# Minibinder variants against a penicillin-binding C-terminal domain

The site on this target mixes two kinds of chemistry. Short strands and loops place greasy isoleucine, valine and proline side chains beside charged arginines and carboxylates. A binder has to cover the nonpolar patches without stranding a charge or leaving a buried backbone group unpaired. The target is a penicillin-binding C-terminal domain-containing protein from Geobacteraceae, possibly just one domain of it, and the binder is an 87-residue miniprotein. All structures and binding effects here are computed, and none is measured.

Target sequence: MPRIAYPPERTIIVIDPDIPEANQLVFFEADNAGSTDIRWKLNGEVLPPGEQGRRWAPRPGKYDLALADNAGKVQDTVSFEVRGDVARHGDVTTRF

Starting binder: DPLERVKTLTFTVDFEGRSYTVTAFLVRLEEGYYRHEPIIDNDDVDDIDELLELIEQALGEAAKNASEPFSDEEKQKILRIAKLALQ

Each variant is made from the best design so far and compared with it. Mutations always refer to the binder.

## 1. D41N/L86M

D41 lies in a binder loop and L86 in helix 2. The starting design has no reliable pose, so neither has contacts to assign. Predicted binding is essentially unchanged, and the starting design stays. Removing a charge and swapping one hydrophobic side chain for another still leave the placement unresolved.

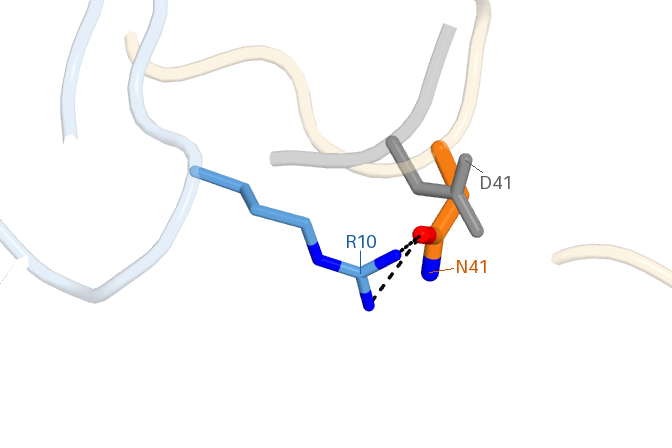
D41N near target R10, with the old side chain gray, the new one orange and target residues blue. Each close-up shows one of several predicted models, with close polar atoms joined by dashes; the text counts only contacts that most of the models share.

## 2. H36F/A63I

H36 sits in strand 3 and A63 in helix 1, both without known target partners. The pair is predicted to strengthen binding and becomes the best design so far. A pose emerges, yet neither new residue touches the target consistently. The more hydrophobic side chains may firm up the binder's own fold, but their contributions cannot be separated.

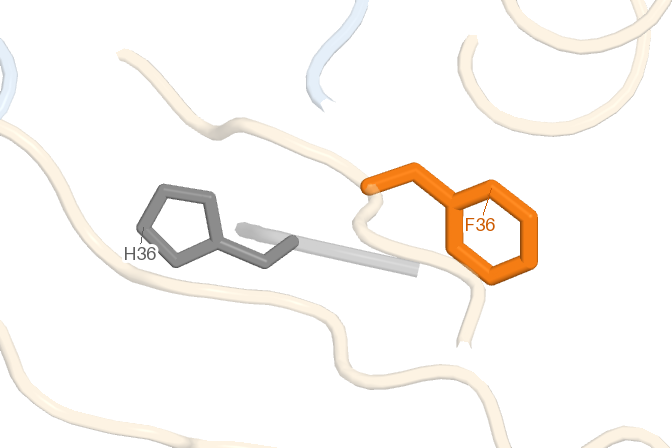
H36F, with the old binder laid onto the new pose and no target residue close enough to draw.

## 3. D1E

The binder's N-terminal D1 forms a salt bridge with target R54. Lengthening it to glutamate makes no appreciable difference to predicted binding, so D1 stays. E1 gives up the bridge and only grazes target F27, while binder A85 gains contact with target V14 and binder K77 and I81 lose target D16. The terminal ion pair appears dispensable.

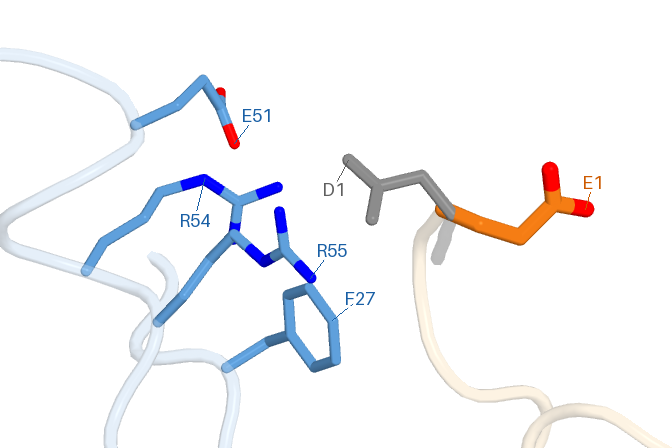
D1E with target F27, E51, R54 and R55.

## 4. L52V

L52, in helix 1, rests against target R83. Valine here is predicted to weaken binding and is dropped. The variant no longer has a dependable pose. Valine is shorter and less comfortable in a helix, so it may fail to reach the nonpolar stem of the arginine.

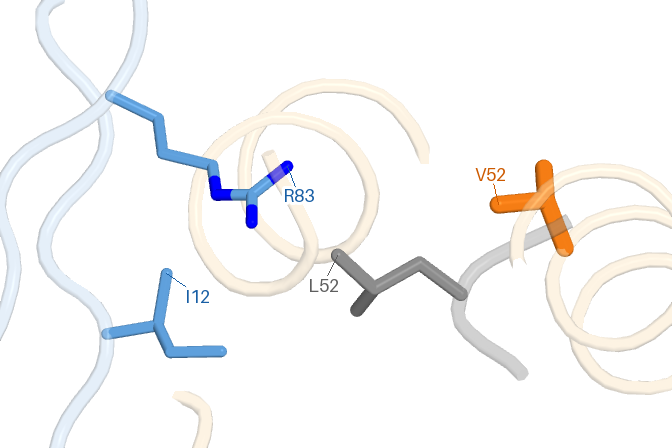
L52V laid onto the earlier design's pose, with target I12 and R83.

## 5. P38L

P38, in strand 3, makes a backbone hydrogen bond with target I12. Leucine is predicted to strengthen binding greatly and is carried forward.

L38 keeps that bond and adds side-chain packing on I12. Binder F36 now packs on target V14 and pairs with its backbone, and binder E37 lies against target I13, although binder K77 and I81 lose target D16. Proline lacks an amide hydrogen and restricts the backbone, so replacing it probably lets strand 3 run alongside the target strand as in a β-sheet.

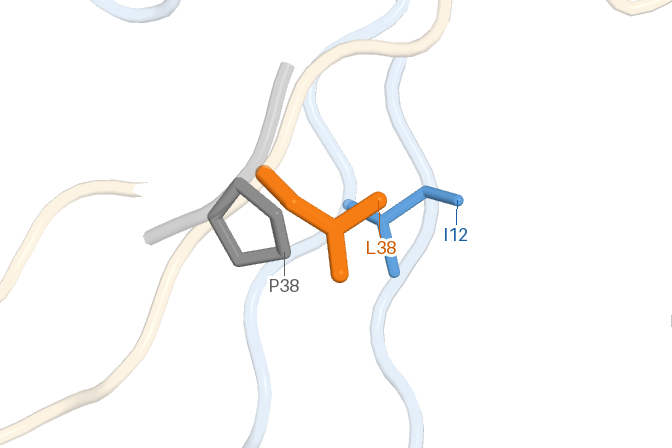
P38L beside target I12.

## 6. T8S

T8 belongs to strand 1 and has no lasting target contact. The serine variant is predicted to weaken binding, and T8 is retained. S8 also stays off the target, but binder L38 loses its packing on target I12. Threonine's β-branch favors strand geometry, so the cost may travel through the binder's sheet.

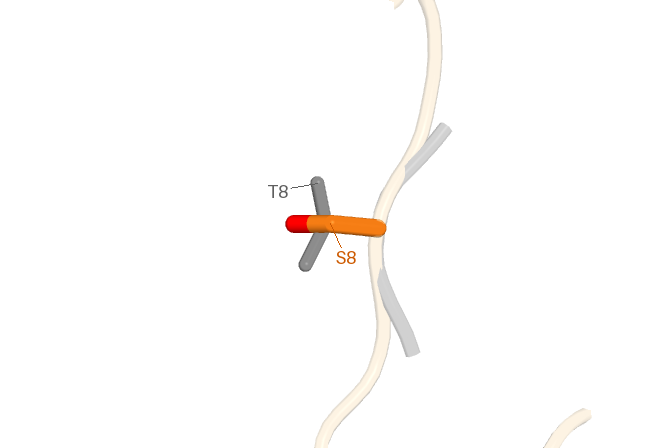
T8S, with no target residue near enough to draw.

## 7. G60E

G60, in helix 1, makes no consistent contact with the target. With glutamate, predicted binding stays about level, and the mutation is not kept. E60 finds no partner either. Glutamate usually suits a helix better than glycine, but no benefit shows here.

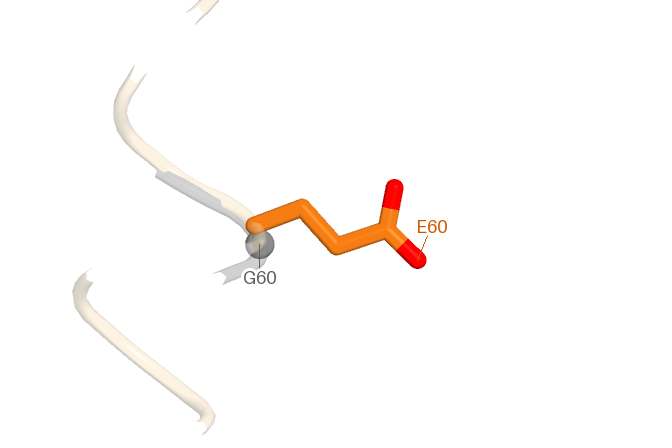
G60E, with no target residue within drawing range.

## 8. E37D/L38R/A85M

In strand 3, E37 hydrogen-bonds to target Y6 and packs on Y6 and I13, while L38 pairs with and covers target I12. A85, in helix 2, touches target V14 and R83 and makes a backbone hydrogen bond to R83.

Together the mutations are predicted to weaken binding severely, and all are discarded. No reliable pose remains. A shortened acid, a charge on a hydrophobic patch and added bulk in a snug spot are all plausible causes, which this variant cannot distinguish.

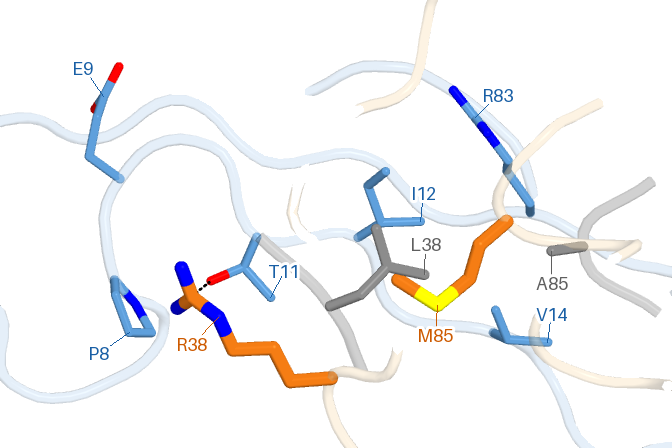
A85M and L38R with target P8, E9, T11, I12, V14 and R83.

## 9. E37Y

E37 lies across target Y6 and I13 and hydrogen-bonds to Y6. Tyrosine is predicted to weaken binding, so glutamate stays. Y37 packs on target Y6, T11 and I13 but lacks the hydrogen bond. Binder R35 also loses target I13, while binder L3 and L29 leave target F27 and Q24. The ring seems to add packing at the expense of the surrounding fit.

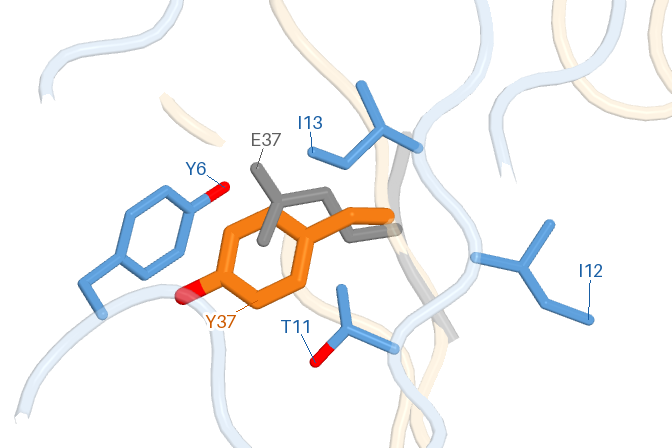
E37Y among target Y6, T11, I12 and I13.

## 10. R35Y

R35, in strand 3, packs on target I13 and hydrogen-bonds to target Y6 and the backbone of Q24 and L25. A large loss of binding is predicted for tyrosine, and it is set aside.

Y35 holds no stable contact. Binder F36 loses its pairing and packing with target V14, and binder E37 leaves I13. New contacts with target I12 and D16 evidently do not compensate. Arginine's long stem and branched hydrogen-bonding tip probably anchor this end of the strand in a way a phenol cannot.

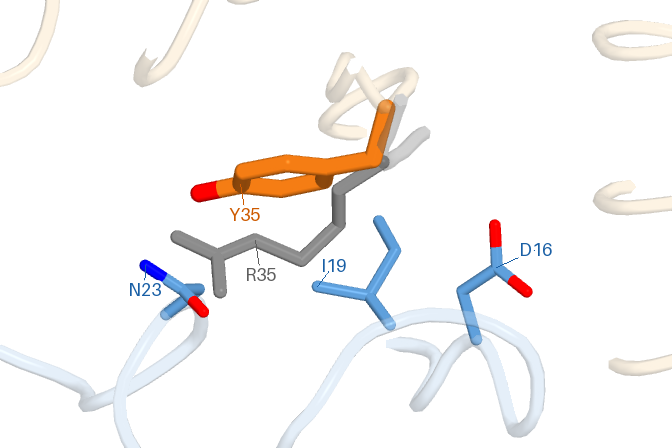
R35Y, with the old binder laid onto the new pose and target D16, I19 and N23 shown.

## 11. I48E/E56L/S71T

I48, in helix 1, only brushes target R83. E56 in the same helix and S71 in a loop have no persistent target contacts. The combination is predicted to strengthen binding and becomes the best design so far.

E48 forms a salt bridge with R83, though it also approaches the like charge of target E81. L56 and T71 stay off the interface, and binder I81 loses its packing on target V14. The new ion pair is a plausible contributor, but no variant isolates it.

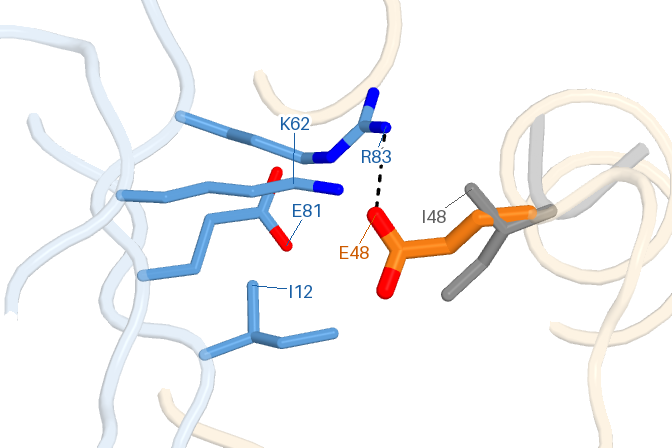
I48E with target I12, K62, E81 and R83.

## 12. L52A

Binder L52 still leans on target R83. Trimming it to alanine is predicted to weaken binding sharply, so leucine stays. A52 makes no steady contact, and binder F36 loses its packing on target V14, even as binder I81 gains V14 and D16. Together with L52V, this suggests the position needs leucine's reach.

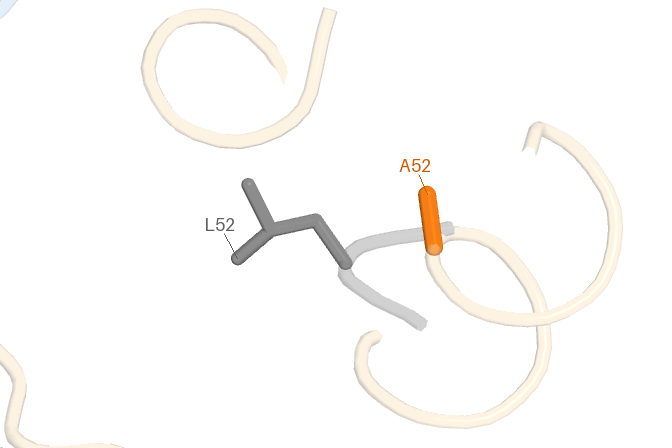
L52A, with the old binder laid onto the new pose and no target residue close enough to draw.

## 13. E37F

E37 retains its hydrogen bond to target Y6 and its packing on Y6 and I13. Phenylalanine is predicted to weaken binding greatly and is not adopted.

F37 touches target Y6, T11 and I13, but the pose shifts. Neither it nor binder R35 hydrogen-bonds to Y6, and binder L29 leaves target Q24. As with tyrosine, a rigid ring appears to disturb a polar arrangement that the flexible glutamate supports.

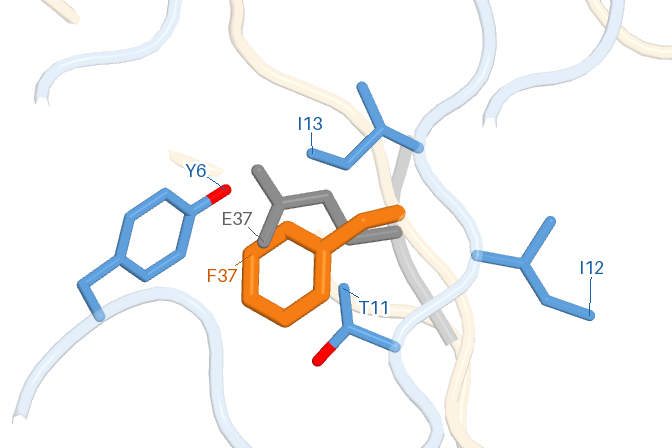
E37F among target Y6, T11, I12 and I13.

## 14. Y33F

Y33, in strand 3, packs on target I19, P20 and N23. Removing its hydroxyl leaves predicted binding about the same, and Y33 stays. F33 covers the same residues, and elsewhere binder D43 gains a salt bridge with target R10. The ring, rather than the hydroxyl, seems to do the work.

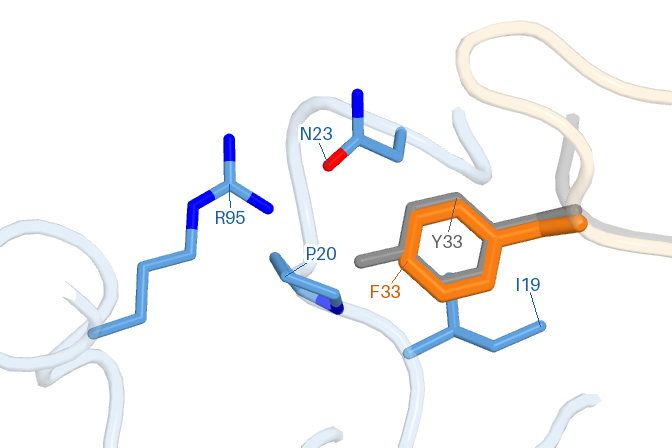
Y33F with target I19, P20, N23 and R95.

## 15. I81L

Binder I81, in helix 2, makes only glancing contact with target V14 and D16. Leucine is predicted to strengthen binding and joins the best design so far. L81 packs on D16, and binder D43 forms a salt bridge with target R10, while binder R80 loses one with target D18. Branching farther from the backbone may suit both the helix and the reach to D16.

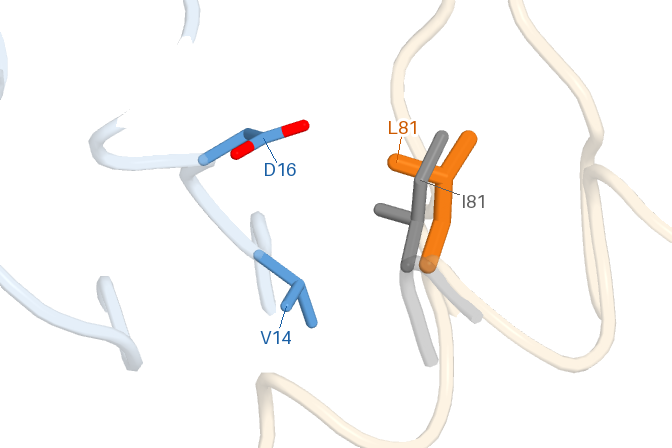
I81L beside target V14 and D16.

## 16. L81W

Binder L81 sits against target D16. Weaker binding is predicted with tryptophan, so L81 is kept. W81 keeps the packing and adds a hydrogen bond to D16. However, binder L38 and I39 lose their packing on target I12 and R10, and binder E48 trades target R83 for K62. The bulky indole may nudge the binder off more valuable contacts.

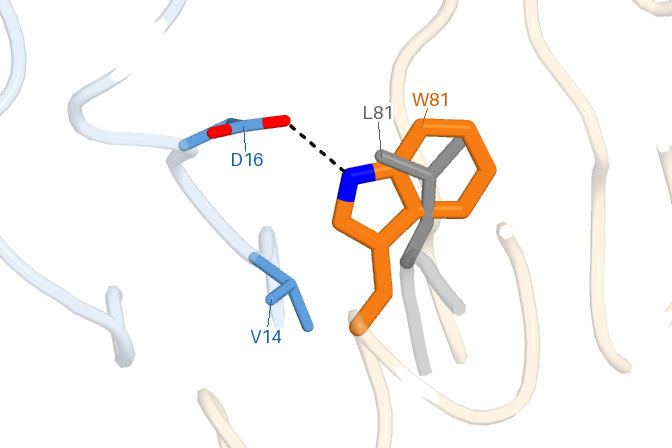
L81W beside target V14 and D16.

## 17. E37D

E37, hydrogen-bonded to target Y6 and packed on Y6 and I13, is now shortened on its own. Aspartate is predicted to weaken binding drastically and is left out.

D37 keeps the hydrogen bond but packs on target T11 in place of I13. Binder R35 loses its bond to the backbone of target Q24, and binder L38 its packing on I12. Charge and a hydrogen bond are apparently not enough, and glutamate's length matters too. This mutation may also account for some of the loss in variant 8.

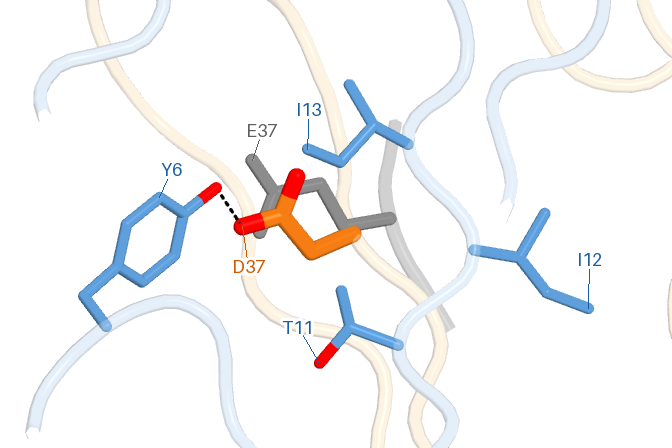
E37D among target Y6, T11, I12 and I13.

## The final design

The best design overall is variant 15, carrying H36F/P38L/I48E/E56L/A63I/S71T/I81L. It has a confidently modelled interface and far stronger predicted binding than the start.

Final binder: DPLERVKTLTFTVDFEGRSYTVTAFLVRLEEGYYRFELIIDNDDVDDEDELLELILQALGEAIKNASEPFTDEEKQKILRLAKLALQ

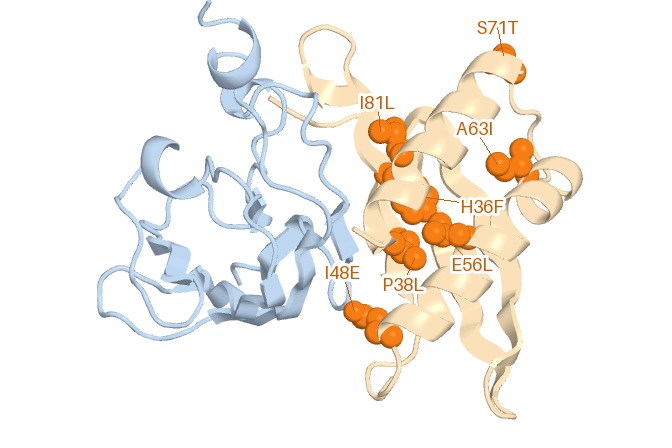
The final complex, with the target pale blue, the binder pale orange and side chains that differ from the start as orange spheres.

## What this target wants

The predictions favor a binder strand paired with the backbone of target I12 and V14, with hydrophobic L38 and F36 covering those side chains. Between and beside them, binder E37 and R35 supply long, flexible stems that pack on target I13 and polar tips that bond to Y6. Either tyrosine or phenylalanine at binder position 33 covers target I19 and P20.

Around the strand, the favored design meets target R83 with binder L52, A85 and the acids E48 and D49. Binder L81, L84 and R80 surround target D16, and binder D43 pairs with target R10. Several of these contacts are never tested individually.

The predictions argue against proline at binder position 38, rings at 35 or 37, shorter side chains at 37 or 52, tryptophan at 81, and serine at 8, even though that position is off the interface. A new local contact is favored only when the strand pairing and the packing around it survive.